Point mutants of a minibinder against a TlpA family protein disulfide reductase

The target was a TlpA family protein disulfide reductase from Gammaproteobacteria.

Target sequence: MFKTSIIAFFLVFTTMLSNAIAEDDAKAIDLTPYKGKVVLVDFWASWCPPCRESFPWLNKTHSAKSGSDLVILGVNVDENKEDAEQFLKENKAHFKIIFDTKGQHATYYKLPGMPTTLIFDRDGKLVHQHAGFKTSEINEYEATIDKILAQ

Starting binder sequence: QVDVDDPKLRQAIRELRVGEGAVVRLKDGRHYYVFVEPSADGTRRVLRVRDARDQTEVLAEIEYDPDDQ

The predicted pose of the binder on its target:
């Protein structure tokens, strides 16, 4: 009886190791340049309608918080970088863009959908995550940012 | 091949209002654009599901009563 349970446990453990190996290409965003800053990361794609809707608000937030410790990073997940570049010609970003063409960052954070917002505190700790963008929730987004900035 | 019972679709039904949409990643690992419209008689809602990368075709529709969700 114990030998059969041990064999089943090893098979499950081997499967979990295979999944961990498949995630070795996954890569956290390097936040060391932003130590002491609150970093808002927005994951977006050119094929994502609510991502397009968020850009005017992201630009306004970048401008309105220009004297604060807030840094906004737009992380693009398009596999075809030309699609992202075409989007940016039509929807100017006033914040920094990072291209995650291989999906290494998106895989690391296991995004549930698009857009996804991550907010890191001044020590680089993830302190807030949400998926989606709704114009009806802008006041809540801004209150969250202000709360984290005050910490 | 959209799984209409996917937990992300049930979550979208709870959270989205008429005229709102989201891009969600379902259990198949693919991204879908989901959008809520009123039913034809206006008494219910319809969640329309499209491939996020090619939104020309509705792949699934889920009609529901917002008060039952």
């Amino acid at each position: 009886m114990f030998k059969t349970s041990i064999i089943a446990f090893f098979l499950v453990f081997t499967t979990m190791l295979s999944n961990a190996i498949a995630e070795d290409d996954a890569k956290a965003i390097d936040l060391t340049p932003y130590k002491g800053k609150v970093v808002l990361v927005d994951f977006w794609a050119s094929w994502c309608p609510p991502c397009r809707e968020s850009f005017p608000w992201l630009n306004k937030t970048h401008s309105a918080k220009s004297g604060s410790d807030l840094v906004i990073l737009g992380v693009n997940v398009d596999e075809n970088k030309e699609d992202a570049e075409q989007f940016l010609k039509e929807n100017k970003a006033h914040f920094k863009i990072i291209f995650d063409t291989k999906g290494q960052h998106a895989t690391y954070y296991k995004l549930p959908g698009m857009p996804t917002t991550l907010i890191f505190d001044r020590d680089g700790k993830l302190v807030h995550q949400h998926a989606g963008f709704k114009t009806s929730e802008i006041n809540e987004y801004e209150a969250t940012i202000d709360k984290i900035l005050a910490q | 091949q959209v799984d209409v019972d996917d937990p992300k679709l049930r979550q979208a039904i709870r959270e989205l209002r008429v005229g709102e949409g989201a891009v969600v990643r379902l259990k198949d690992g693919r991204h879908y654009y989901v959008f809520v419209e009123p039913s034809a008689d206006g008494t219910r809602r319809v969640l329309r599901v499209r491939d996020a990368r090619d939104q020309t075709e509705v792949l699934a529709e889920i009609e529901y009563d917002p008060d039952d969700q």

All structures and effects described here were predicted by computation and judged at the binding interface; none was measured.

The H31W mutant was a far better predicted binder than the starting design. On the binder's second strand, H31 had packed only against target W47. Tryptophan kept that contact and also reached target L111, G113 and M114, although binder Y33 lost touch with target P50. The larger ring probably helped by covering more of this mostly nonpolar surface. H31W became the parent sequence.

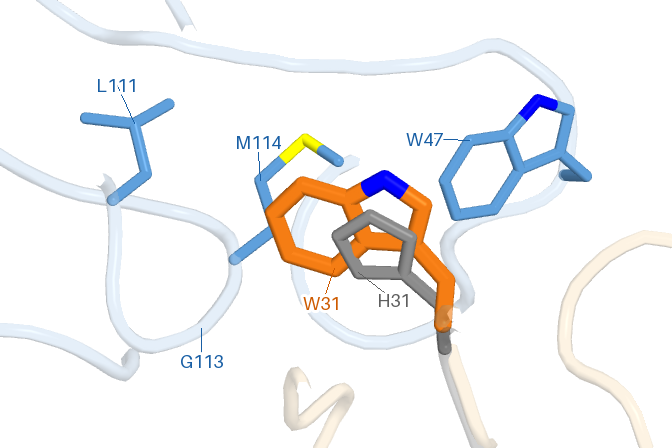
H31W, with the old side chain in gray, the new one in orange, and target W47, L111, G113 and M114 in blue. In every panel, a dashed line is a polar contact in that particular model; only those that persist from model to model count as bonds in the text.

E20I ranked far below the parent sequence. In the binder's first strand, E20 had packed against target K134 and formed a salt bridge with it. Isoleucine cannot pair with a charge, which may account for the result, but the mutant could not be placed reliably on the target, so its contacts were unknown.

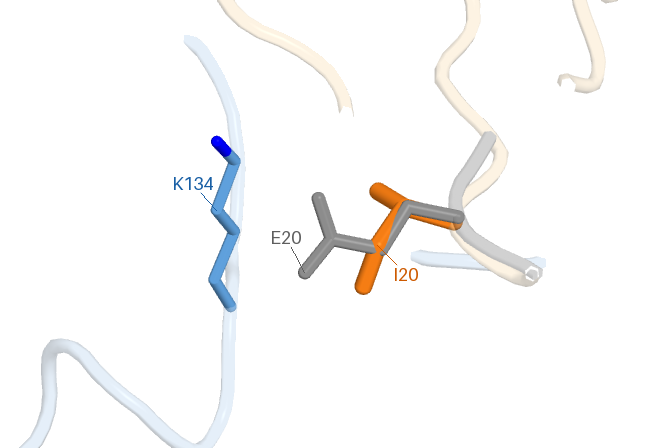
E20I laid onto the parent's pose, with target K134.

R53Y underperformed by a wide margin in silico. From a binder loop, R53 had both rested on target W47 and formed a salt bridge with target E79. Tyrosine retained the packing but not the bridge, and binder V23 lost contact with target P50. Covering W47 was apparently not enough without the positive charge.

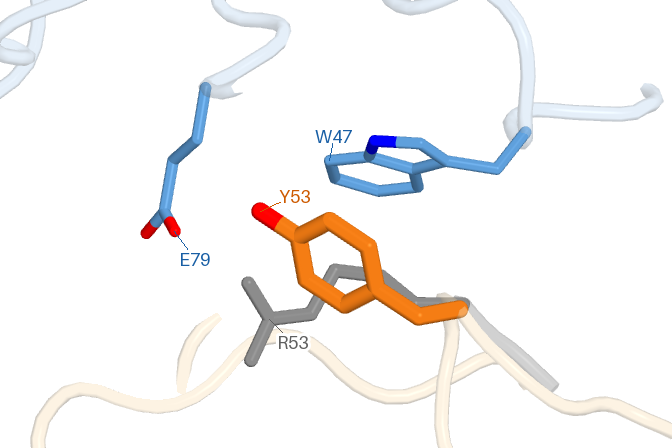
R53Y beside target W47 and E79.

The E20Q mutant was a poorer predicted binder than the parent sequence. Glutamine is nearly the shape of glutamate but is neutral, and it made no lasting contact with target K134 or any other target residue. Binder E15 also lost its backbone hydrogen bond to K134, and binder V23 its packing on target P50. This suggested that the charge itself mattered at position 20.

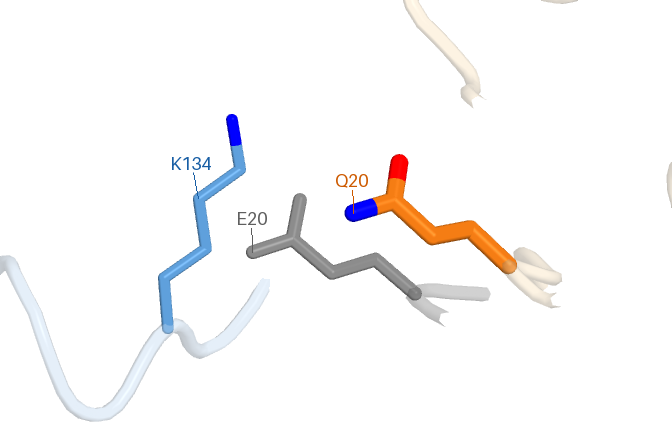
E20Q near target K134.

L16K ranked much lower than the parent sequence. Binder L16, in a loop, had only grazed target K134, and the lysine made no stable target contact. Elsewhere, binder R25 gained a hydrogen bond to target T107 and binder W31 reached target V77, but binder K8 left target P112, and both the E15 hydrogen bond and the E20 salt bridge to K134 disappeared. The new positive charge may have disturbed the region that held K134, or the leucine may have supported the loop's shape.

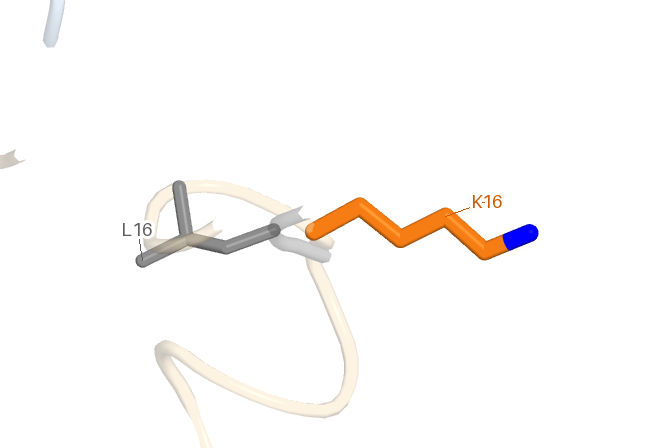
L16K, with the old binder laid onto the new pose and no target residue close enough to draw.

E15W outperformed the parent sequence in silico. In the binder's first helix, E15 had contributed only a backbone hydrogen bond to target K134. Tryptophan preserved it, packed against target G132, K134 and E137, and formed a hydrogen bond with E137. An indole seemed well suited here, since its flat face can lie on a glycine and the nonpolar stem of a lysine while its NH can donate to an acid. The mutation was carried forward, making H31W+E15W the parent sequence.

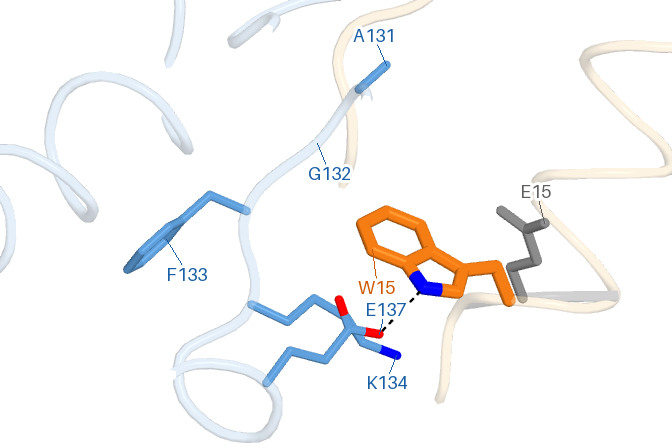
E15W against target A131, G132, F133, K134 and E137.

R25M left the ranking essentially unchanged. Binder R25, in the first strand, had packed on target P112 and shared a backbone-to-backbone hydrogen bond with it. Methionine gave up the packing but kept the bond, suggesting that the main chain made the more useful contact. The mutation was not retained.

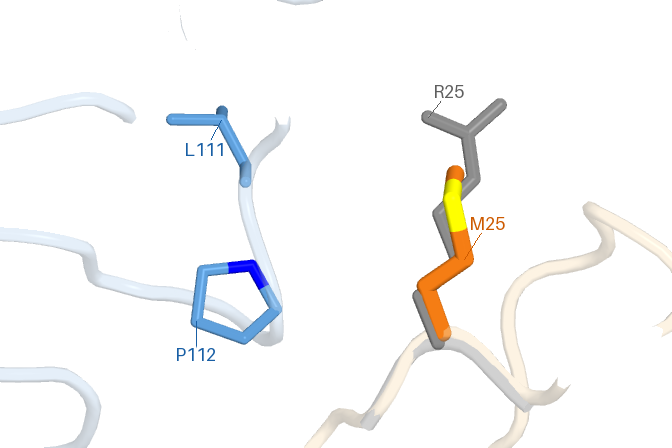
R25M beside target L111 and P112.

The R25K mutant likewise performed on a par with the parent sequence in silico and was not kept. Lysine preserved the positive charge and the backbone bond to target P112, but again the packing was lost. With neutral and charged replacements faring alike, charge appeared to matter little here.

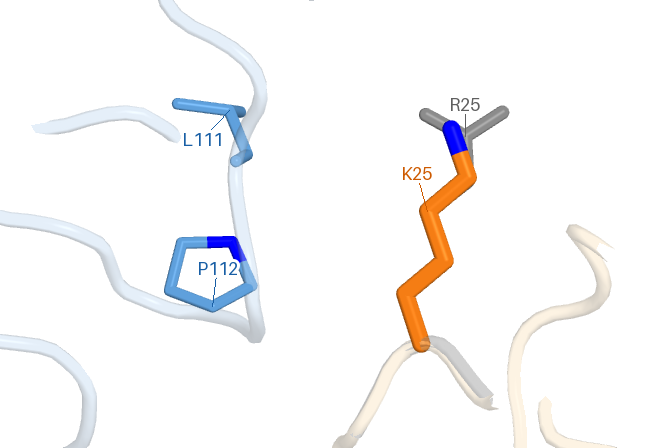
R25K beside target L111 and P112.

E20R gave a far poorer predicted binder. The arginine formed a salt bridge with target E53 in place of the glutamate's contacts with target K134. Binder W15 lost its packing and hydrogen bond with target E137, and binder V23 no longer touched target P50. The new ion pair evidently did not compensate, perhaps because reversing the charge also made the position unfavorable to K134.

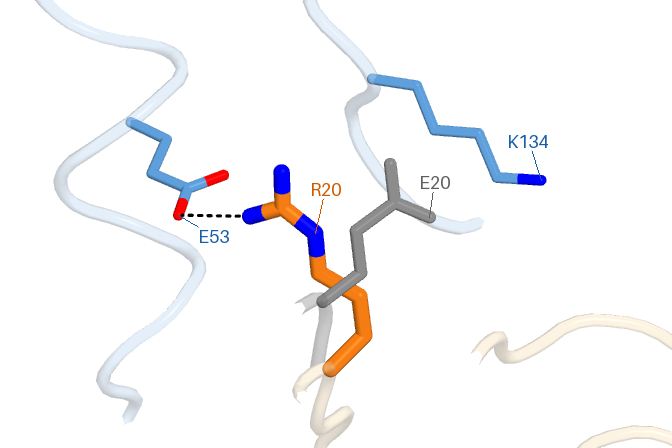
E20R with target E53 and K134.

V23G ranked below the parent sequence. Binder V23, in the first strand, had packed against target C48, P50 and M114, and glycine kept only the backbone-to-backbone hydrogen bond with M114. The binder shifted: its W15 left target G132 and K134 for G113, its K8 formed a hydrogen bond to the backbone of target L111, and its Q11 met target P112. The valine side chain probably helped to seat the strand on this nonpolar patch.

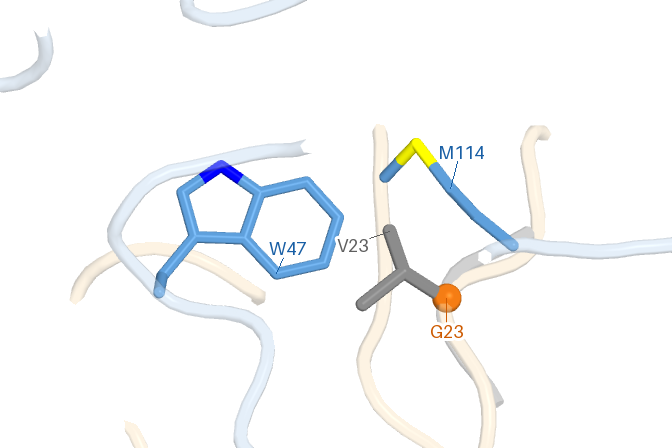
V23G, with the old binder laid onto the new pose, near target W47 and M114.

V2I made no appreciable difference to the ranking and was not adopted. Neither valine nor isoleucine at this loop position near the binder's N terminus engaged the target consistently, so the extra carbon presumably had nothing to add to the interface.

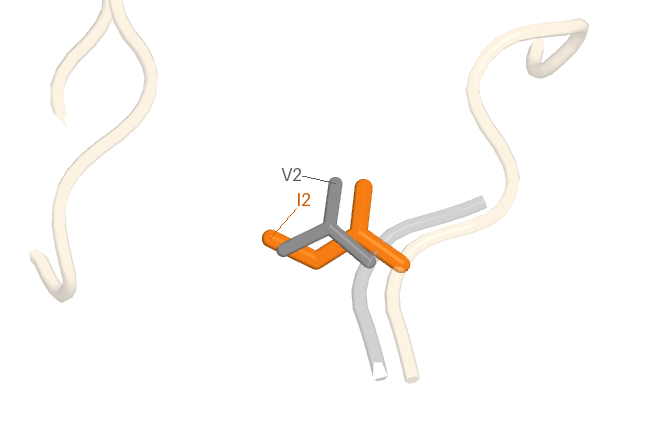
V2I, with no target residue close enough to draw.

The R53P mutant fell far behind the parent sequence in silico, and its docked position was too uncertain to interpret. Proline lacks both the charge that paired with target E79 and the long side chain that lay on target W47, and it may also have constrained the binder's loop. As with tyrosine, loss of the salt bridge was a plausible cause.

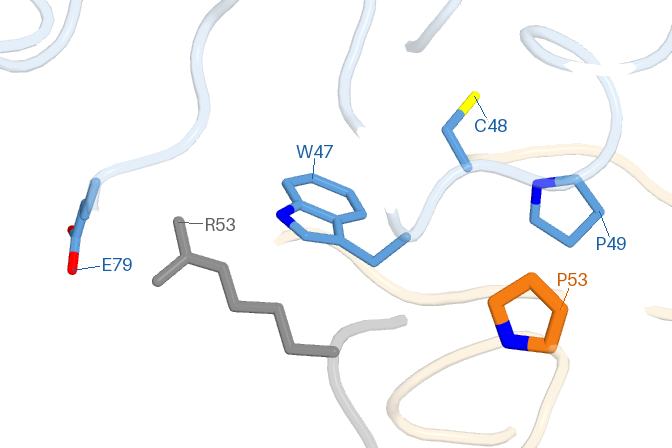
R53P laid onto the parent's pose, with target W47, C48, P49 and E79.

Y33V was a much poorer predicted binder than the parent sequence. Both tyrosine and valine at this site on the binder's second strand packed against target P49, so the contacts alone did not explain the drop. Aromatic rings often stack favorably on proline, and the smaller valine may have covered it less well.

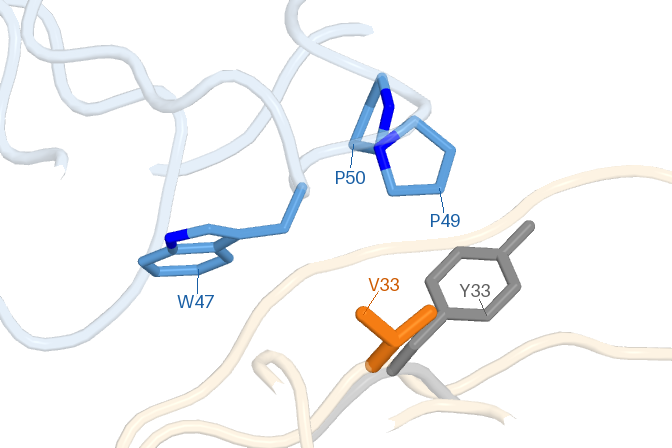
Y33V near target W47, P49 and P50.

E20A ranked far lower than the parent sequence, and no dependable binding arrangement emerged. Alanine has neither the reach nor the charge that binder E20 had presented to target K134. That a small side chain fared as badly as isoleucine argued against crowding as the shared cause.

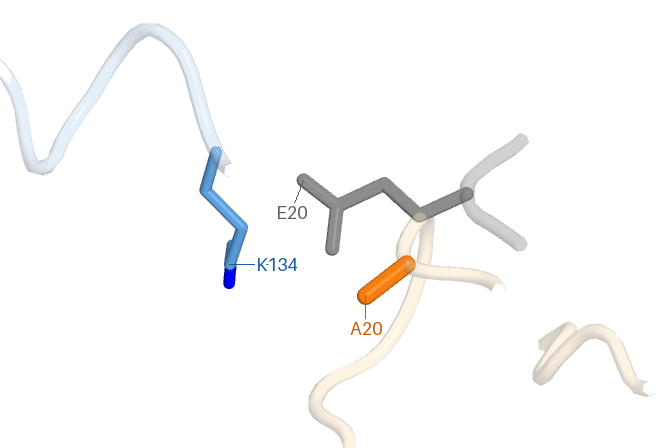
E20A with target K134.

E20G also underperformed heavily in silico. With the salt bridge gone, the glycine merely brushed target F133 and K134, and the binder moved. Binder W15 lost its packing on target G132 and its backbone hydrogen bond to K134, while binder K8 came away from target P112. Every replacement of E20 had removed the negative charge and ranked lower, consistent with this ion pair anchoring the binder.

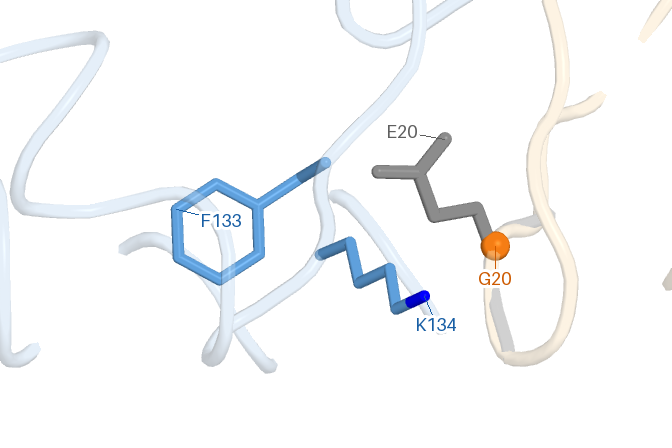
E20G, with the old binder laid onto the new pose, near target F133 and K134.

The G21H mutant ranked higher than the parent sequence. Binder G21, in the first strand, had made only marginal contact with target P50. Histidine packed against P49, P50 and E53 in a target helix and formed a hydrogen bond with E53. Its ring probably filled unused space beside the prolines while offering a polar partner to the acid, and it reached E53 without sacrificing the neighboring binder E20. H31W+E15W+G21H became the parent sequence.

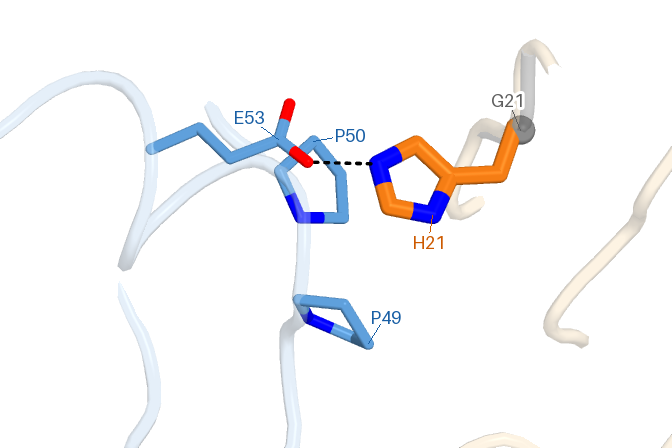
G21H against target P49, P50 and E53.

With Q55G, the ranking stayed about level with that of the parent sequence. Binder Q55, in a loop, had formed a hydrogen bond with the backbone of target W47, whereas glycine made no persistent target contact. Binder H21 also lost its packing on target E53. These contacts seemed to contribute little on balance, and the mutation was not kept.

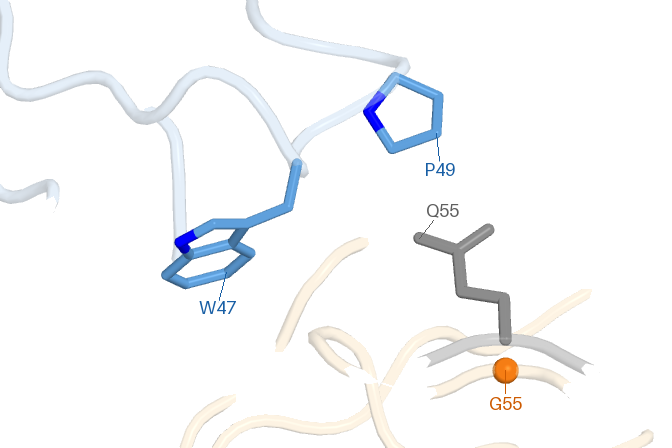
Q55G near target W47 and P49.

The best design overall was H31W+E15W+G21H, a far better predicted binder than the starting design, with a confidently modelled interface.

Final binder sequence: QVDVDDPKLRQAIRWLRVGEHAVVRLKDGRWYYVFVEPSADGTRRVLRVRDARDQTEVLAEIEYDPDDQ

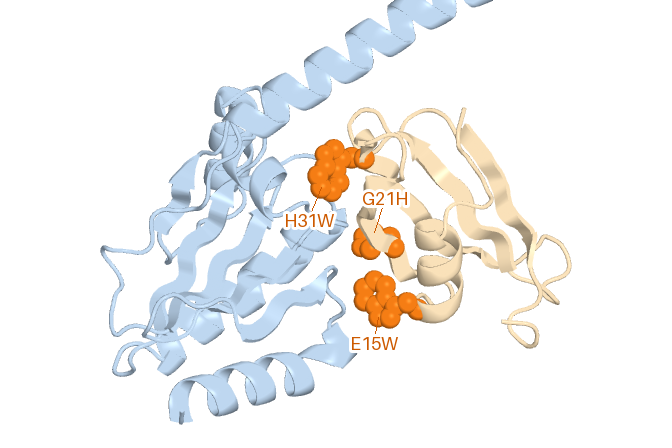
The final complex, with the target in pale blue, the binder in pale orange and the side chains that differ from the start as orange spheres.

Taken together, the predictions favored a binder that covered the target's largely nonpolar surface with rings and matched the charges around it. Tryptophan suited binder position 31, over target W47, L111, G113 and M114, and position 15, against target G132, K134 and E137. Histidine at position 21 served the target's P49, P50 and E53, and tyrosine was preferred to valine at position 33, beside P49. Valine at position 23 supplied nonpolar packing on target C48, P50 and M114, while the binder backbone at positions 23 and 25 paired with target M114 and P112. Two charged residues appeared especially important: binder E20 opposite target K134, and binder R53 lying on target W47 and paired with E79.

The predictions argued against neutralizing or reversing the charge at binder position 20, replacing R53 with an uncharged residue, shrinking the side chains at 23 and 33, or putting lysine in place of L16. Positions 2, 25 and 55 tolerated the substitutions tried, but gained nothing from them.